Substitutions in a minibinder against a cupin type-2 domain-containing protein

The target was a cupin type-2 domain-containing protein, possibly a single domain of it: MIEKINISEVKPKESSCGLLKELYNSENLSISHIVVLKEGEKHMHKKMEEVYYVENGEGGVVIGNKTLYIKKGDIIPIPKNTWHYLKKTGKESLEVLVITHPRYDPDDLIFENSKRKNY

The starting binder was: SPSFAEAISKMSQSDKEEAAAILAEILDRIIRARRNGEETGFSEDEEEELQELVAALFKEISGGKYEKYPH

Co-folded model of the target and the binder:
């Protein structure tokens, strides 16, 4: 059965980067919505490829040692094994749709601090 | 700001989690209202301050040790 939901119906969850809503999850892909309040945490993933779509606001994607400016309408693919995080730079909410393939897996995350455990 | 972080660090973990859930829903409502062109009841500066407060609280709850959605 095909079910439609509106993002306003989804209850937000807290995360270190800001607000998170899990919108869709299947074996082959996940879709989440995030509001970046200040900045995320530097990380990489070994198996998932990830695509950001900037729904609103502006900011940066820090990739390695470089910052890529992002704004509403931008699409940013994040390859596997790539250190990255998002940061907000404008006053408007930085809202980003996050699409992963395959399904989002917190155990696929690697953080710069080697003693930090993946979820 | 450092003053938000100091005030938050003095709260119990239970109080932090309760506040975080409430603030997440309030902020989400404000963001949705703004995106829909509706009145939020907050000035732009007040919304920015709320976002900073919420950001500080969420970082404090995680402890910075691990993160499920780090983006």
């Amino acid at each position: 059965m095909i079910e439609k939901i509106n993002i306003s119906e989804v209850k937000p969850k807290e995360s270190s980067c800001g607000l998170l809503k899990e919108l869709y999850n299947s074996e082959n892909l996940s879709i989440s919505h995030i509001v970046v309040l200040k900045e995320g945490e530097k990380h990489m993933h070994k198996k998932m490829e990830e695509v950001y779509y900037v729904e609103n606001g502006e900011g940066g994607v820090v990739i390695g040692n470089k910052t890529l400016y992002i704004k509403k309408g931008d699409i940013i693919p994040i390859p596997k094994n790539t250190w990255h995080y998002l940061k907000k730079t404008g006053k408007e909410s930085l809202e980003v749709l996050v699409i992963t393939h395959p399904r989002y897996d917190p155990d696929d995350l690697i953080f710069e601090n080697s003693k930090r455990k993946n979820y | 700001s450092p003053s938000f972080a100091e005030a938050i660090s003095k709260m119990s973990q239970s109080d932090k989690e309760e506040a975080a859930a409430i603030l997440a829903e309030i902020l989400d409502r404000i963001i949705r209202a703004r995106r829909n062109g509706e009145e939020t009841g907050f000035s732009e500066d007040e919304e920015e301050e709320l976002q900073e407060l919420v950001a500080a609280l969420f970082k404090e709850i995680s402890g910075g040790k691990y993160e499920k959605y780090p983006h």

All structures, and all judgments of whether binding rose, fell or held, were computed rather than measured.

Trial 1 combined D28→I and H71→Y. Binder D28 had touched target P12 and formed a salt bridge with K21, while binder H71 had rested on target I34 and V98 and hydrogen-bonded to E50. As a result of the pair, predicted affinity decreased sharply, and the starting design remained the running best. The variant could not be placed reliably on the target. Either the lost charge pair or the larger terminal ring could have been responsible.

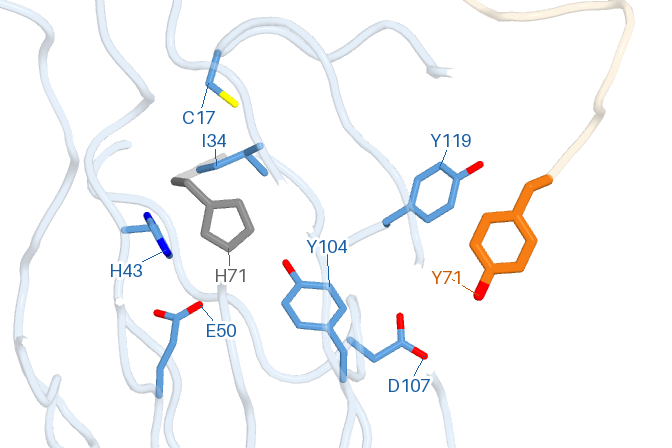
H71→Y laid onto the earlier pose, with the old side chain gray, the new one orange and target residues, including I34, H43 and E50, blue. Here and below, any dashes link polar atoms that lie close in one sampled model; the text goes by what most predictions agree on, which may be fewer bonds.

Trial 2 made E67→P in the binder's C-terminal loop, where the glutamate had touched target S16 and hydrogen-bonded to its backbone. When this was applied, predicted binding went up, and the variant became the running best. The proline lay against target S16, E41 and F111. Its ring probably helped by restricting the loop's motion and offering the aromatic F111 a nonpolar surface.

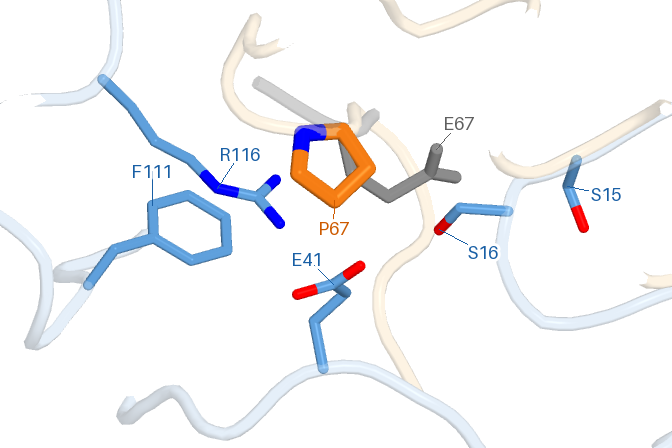
E67→P with target S16, E41 and F111.

Trial 3 paired Q51→E with F58→Y in helix 3. Both old residues had touched target L37, and the phenylalanine also met E14, S15, G18 and L19. In the presence of the pair, modelled binding appeared essentially unaffected, and neither was kept. Binder E51 gained a salt bridge with target K88, while the tyrosine lost target S15 and L37, so gains and losses may have cancelled.

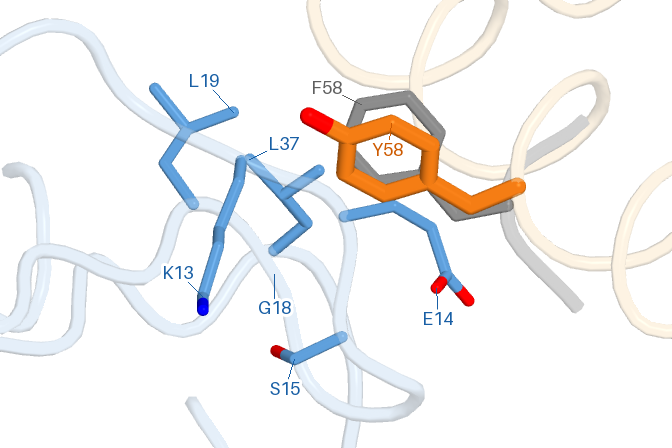
F58→Y with target E14, G18, L19 and L37.

Trial 4 introduced D28→F and H71→L, replacing the aspartate paired with target K21 and the histidine bonded to target E50. Predicted binding afterwards was far worse than that of the running best. No dependable bound structure emerged. Neither new side chain could make the polar interaction it replaced, a plausible cause, though their effects could not be separated.

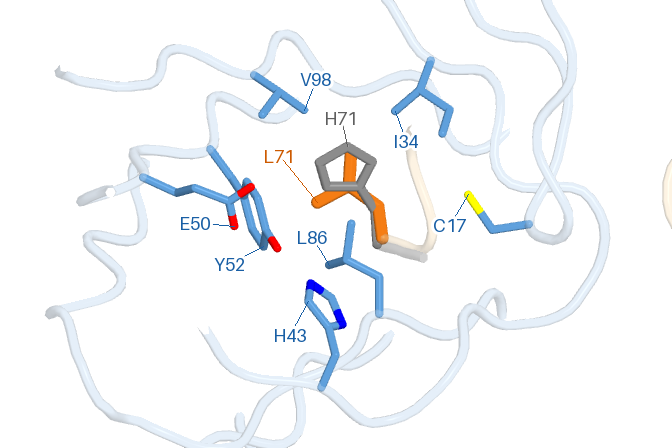
H71→L with target I34, H43, E50 and V98.

Trial 5 made F58→Q, K59→R and G64→K in helix 3. The phenylalanine had covered the target patch around L19 and L37, the lysine had grazed E39, and the glycine had shared a backbone hydrogen bond with K117. The computed effect on binding was detrimental, and the set was dropped. Binder Q58 bonded to the backbone of target S15 and G18 but left both leucines, and binder R59 sat near the like-charged target K38. The backbone bond at position 64 survived. Lost nonpolar contact and charge repulsion may both have contributed.

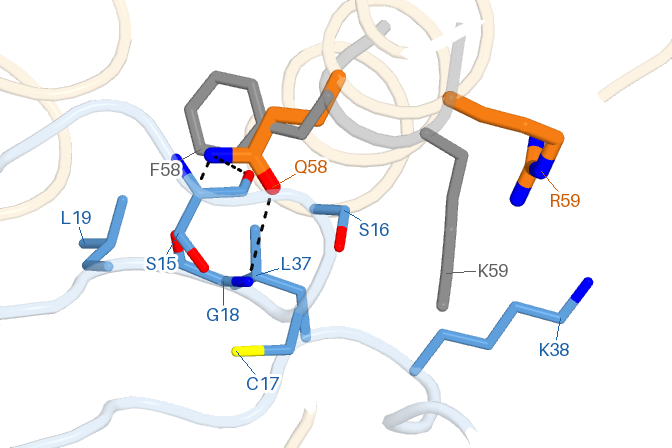
F58→Q and K59→R with target S15, G18, L19, L37 and K38.

Trial 6 joined I31→K in helix 2 with K68→Y in the loop. The isoleucine had rested on target V35 and S93, and the lysine had touched target P106 while its backbone bonded to Y104. With these tried, binding dropped steeply, per the model, and both were discarded. The binding position became uncertain. A charge placed against the nonpolar V35 could have been costly, but the tyrosine could not be excluded.

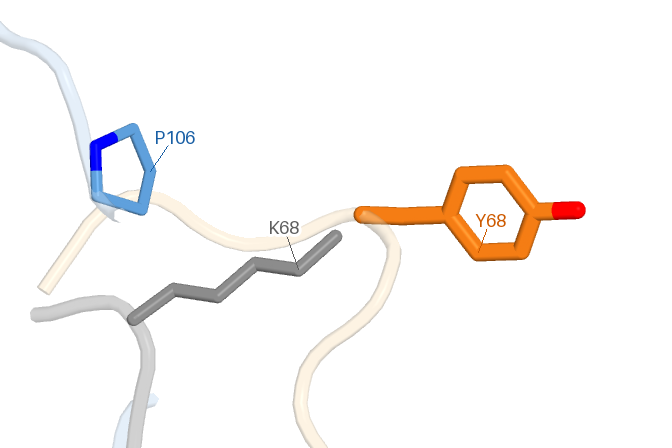
K68→Y laid onto the earlier pose, beside target P106.

Trial 7 made D28→L alone, at the helix 2 position that had met target P12 and K21. As a result, predicted affinity decreased greatly, and the aspartate stayed. No trustworthy complex was obtained. Leucine resembles aspartate in shape but has no charge, which suggested that the salt bridge with K21 was important. Its loss might also have sufficed to explain trials 1 and 4, leaving the importance of binder H71 unsettled.

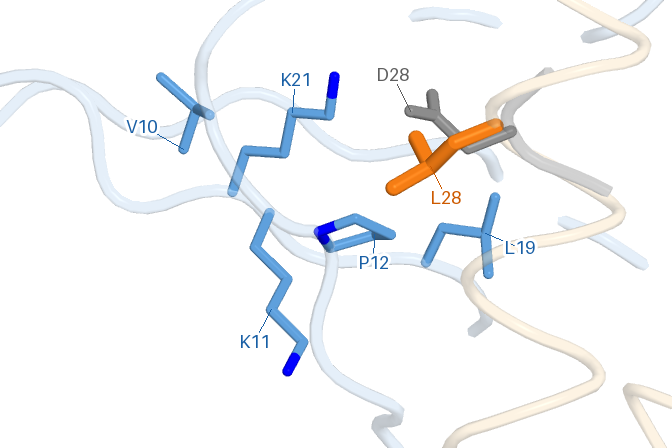
D28→L laid onto the earlier pose, with target P12, L19 and K21.

Trial 8 combined F58→Y with P70→A. The phenylalanine had lain on the target's L19 and L37 patch, and the loop proline had touched target H43, L109 and F111, with a backbone bond to E41. When both were applied, predicted binding went up, giving a new running best. Binder Y58 covered both leucines, and binder A70 kept the proline's packing partners while its backbone bonded to target Y104 instead. Since F58→Y had been part of a neutral pair, a better-seated loop was the likelier explanation, although alanine was not tested alone.

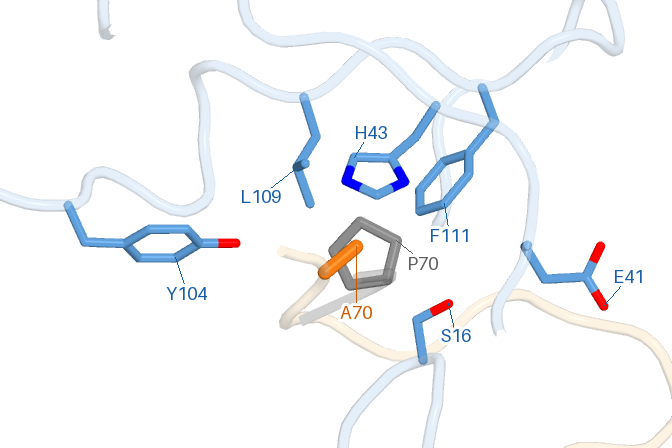
P70→A with target H43, Y104, L109 and F111.

Trial 9 made I31→Y, D45→R and Q51→N. On the target, the isoleucine had touched V35, S93 and E95, the aspartate had paired with K91, and the glutamine had leaned on L37. In their presence, modelled binding appeared about the same, and none was adopted. The tyrosine kept V35 and S93, the arginine lost the salt bridge, and the asparagine added a hydrogen bond to the L37 backbone. Binder position 31 seemed to have room for a large uncharged side chain.

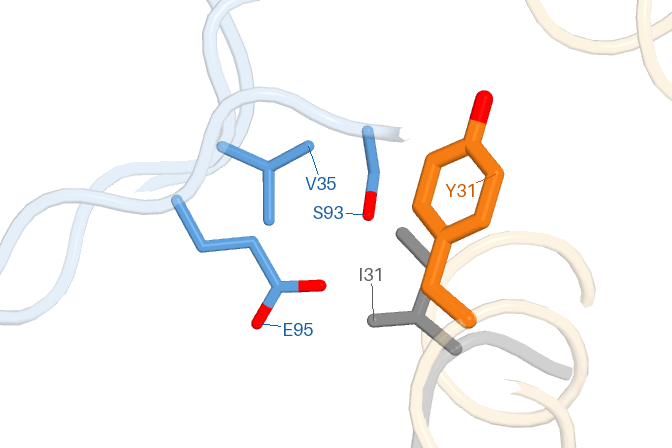
I31→Y with target V35, S93 and E95.

Trial 10 brought together Q51→E, S62→Q and G64→V in helix 3. The glutamine had touched target L37, while the serine and glycine had no lasting target contact in this design. Predicted binding afterwards was better than that of the running best, and all three were carried forward. Binder E51 paired with target K88. Binder Q62 hydrogen-bonded to target E14, S15 and R116, and the backbones of binder V64 and Y66 bonded to that of target K117. Together these probably fastened the helix end to the target's C-terminal stretch, though no single substitution could be credited.

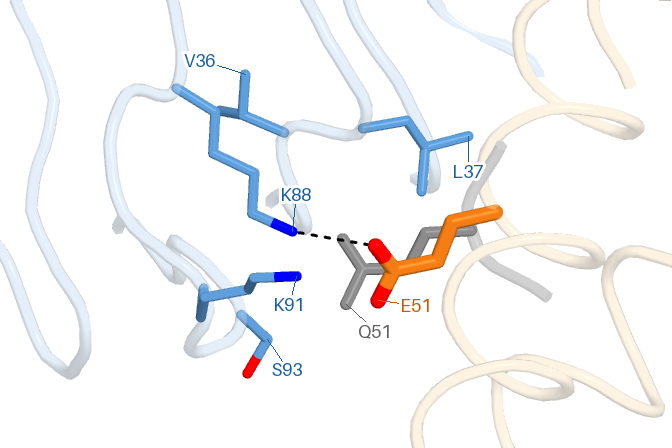
Q51→E with target L37, K88 and K91.

Trial 11 made A70→L alone. The alanine had nestled against target H43, L109 and F111, its backbone bonded to H45 and Y104. The predicted effect was strongly detrimental, so alanine was retained. Leucine additionally reached target S16, but the H45 bond disappeared, binder P67 left target F111, and binder H71 lost its backbone bond to target H43. The extra bulk apparently displaced neighbouring parts of the loop.

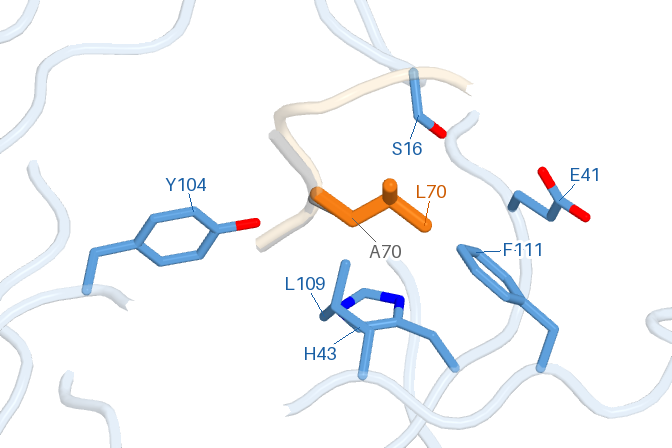
A70→L with target S16, H43, L109 and F111.

Trial 12 changed helix 2 with E25→I, L27→I and I31→V. On the target, the glutamate had touched K11 and P12, the leucine L19, and the isoleucine V35. With these tried, binding held roughly steady, per the model, and the running best stood. Binder I25 kept only target P12, binder I27 added target L37, and binder V31 added target S93 and E95. This face seemed tolerant of modest changes in nonpolar shape.

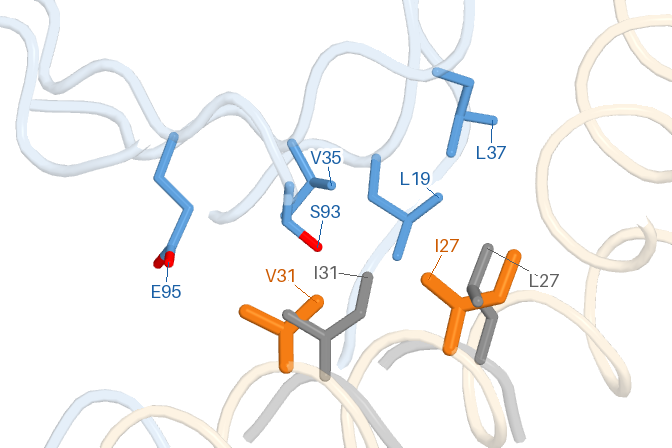
I31→V and L27→I with target L19, V35, L37 and S93.

Trial 13 paired P67→F with A70→E. The proline had lain on target S16 and F111, and the alanine on target H43, L109 and F111. As a result, computed affinity decreased steeply, and the pair was rejected. The binder shifted, leaving the phenylalanine without a stable partner and the glutamate just brushing target N113 and K117. A larger, charged residue probably suited the alanine's snug site poorly, and losing proline may have loosened the loop.

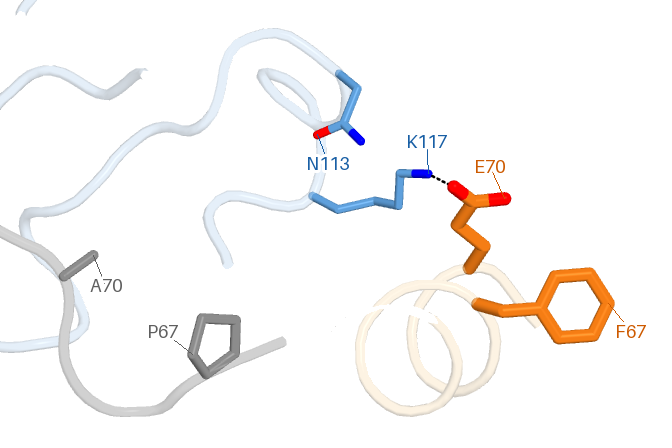
A70→E and P67→F, with the old binder laid onto the new pose, near target N113 and K117.

Trial 14 made A24→L and Y66→D. The helix 2 alanine had skimmed target P12 and L19, while the loop tyrosine had spread across target F111, N113, S114, R116 and K117. When both were applied, predicted binding went far down, and neither was kept. The leucine pressed on target P12, K13 and L19, and the aspartate paired with target R116 but left N113 and K117. Binder E51 and A55 came away from target L37, and binder Y58 from target L19. The leucine may have crowded helix 3 off its patch, or the missing ring may have mattered.

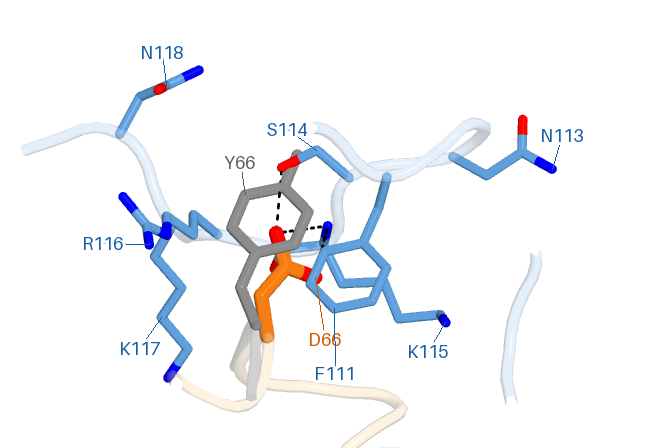
Y66→D with target F111, S114, K115 and R116.

Trial 15 made I61→K alone, at a helix 3 residue that had only grazed target E14. In its presence, modelled binding appeared greatly diminished, and isoleucine stayed. The lysine formed a salt bridge with E14, yet binder V64 and Y66 lost their backbone bonds to target K117. Isoleucine may have supported the binder's own fold near the helix end, a role the new charge pair could not replace.

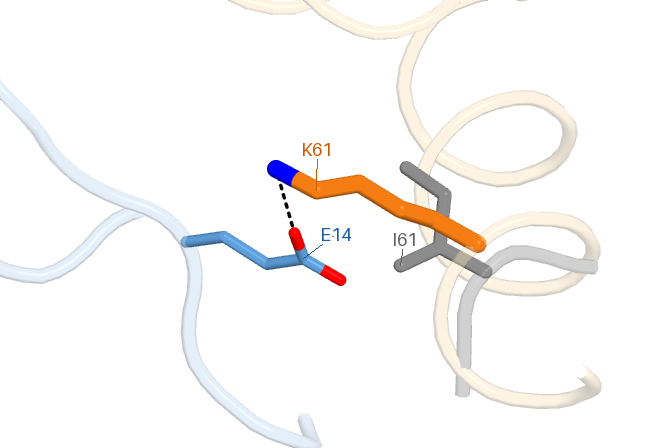
I61→K with target E14.

Trial 16 combined R32→Q with the reversions Y58→F and V64→G. On the target, the arginine had paired with E95 while lying near the like-charged K21, the tyrosine had covered L19 and L37, and the valine's backbone had bonded to K117. The computed effect was highly detrimental, and the running best was unchanged. Phenylalanine kept the tyrosine's contacts, but glutamine met only target S8, binder R35 stopped resting on target N56 and E95, and glycine let go of K117. Weaker anchoring of helix 2, the end of helix 3, or both was a reasonable inference.

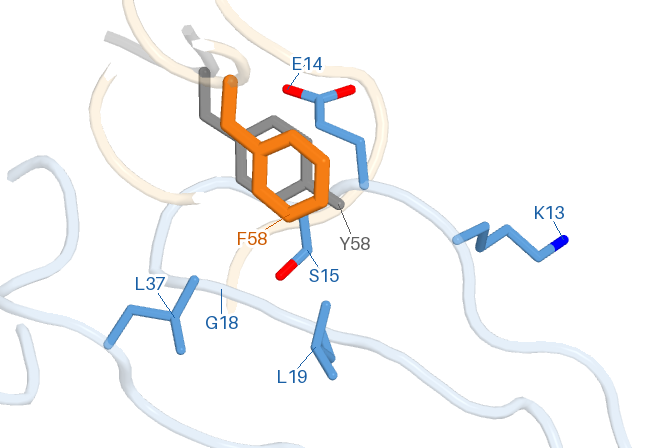
Y58→F with target E14, G18, L19 and L37.

Trial 17 made Y66→F and A70→L. The tyrosine had hydrogen-bonded to the backbone of target N113 and S114, and the alanine had sat against target H43, L109 and F111. Predicted binding afterwards was much worse than that of the running best. Neither new residue held a consistent target contact. Because A70→L had been very damaging alone, the cost of removing the tyrosine hydroxyl remained unknown.

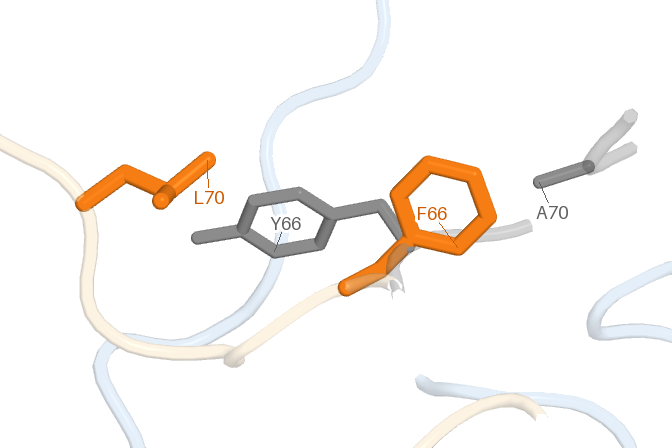
A70→L and Y66→F, with the old binder laid onto the new pose.

Trial 18 paired E25→M with Y69→W. The glutamate had touched target K11 and P12. The tyrosine had hydrogen-bonded to target K13 and E22 and lain against S15, L20 and Y104. With these tried, binding dropped heavily, per the model, and both were set aside. The binder moved, with methionine still on P12 but tryptophan only glancing off target S114 and N118. Position 25 had accepted isoleucine in trial 12, so suspicion fell mainly on the tryptophan, which was bulkier than tyrosine and lacked its hydroxyl.

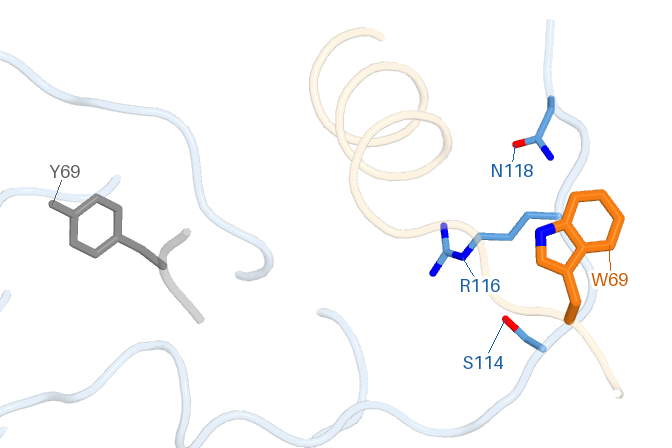
Y69→W, with the old binder laid onto the new pose, near target S114, R116 and N118.

The overall best was the design from trial 10, carrying Q51→E, F58→Y, S62→Q, G64→V, E67→P and P70→A. It was predicted to bind far better than the start, with a confidently modelled interface. Its sequence was: SPSFAEAISKMSQSDKEEAAAILAEILDRIIRARRNGEETGFSEDEEEELEELVAALYKEIQGVKYPKYAH

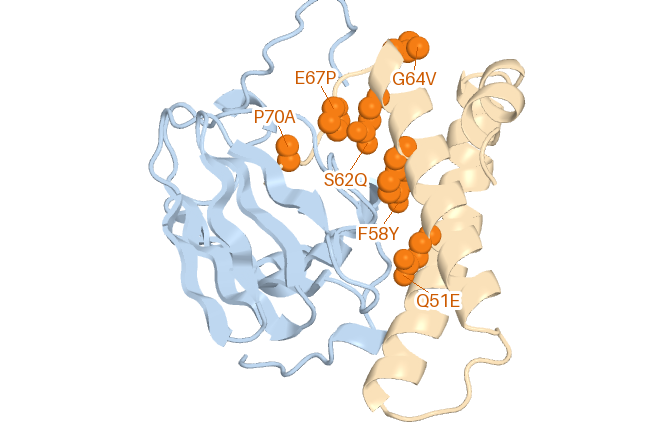
The whole final complex, with the target pale blue, the binder pale orange and the side chains that differ from the start as orange spheres.

On binder helix 2, the predictions favored charges complementary to the target: most clearly D28 facing target K21, along with R32 and R35 facing target E95. Binder position 31 accepted isoleucine, valine or tyrosine against target V35. On helix 3, they favored an aromatic ring at 58 over target L19 and L37, isoleucine at 61, and E51, Q62 and V64 as a set, reaching target K88, E14 and K117 respectively.

In the binder's loop, the predictions favored proline at 67 and a small residue at 70, both beside target F111. They also supported tyrosines at 66 and 69 and histidine at 71, facing target S114, E22 and E50 respectively, although these were never varied alone. The changes to avoid were a nonpolar residue at 28, lysine at 61 and bulk at 70, and less certainly a charge at 31 or the loss of the ring at 58. A new salt bridge or extra contact did not improve predicted binding when the backbone bonds holding the helix end and loop were lost with it.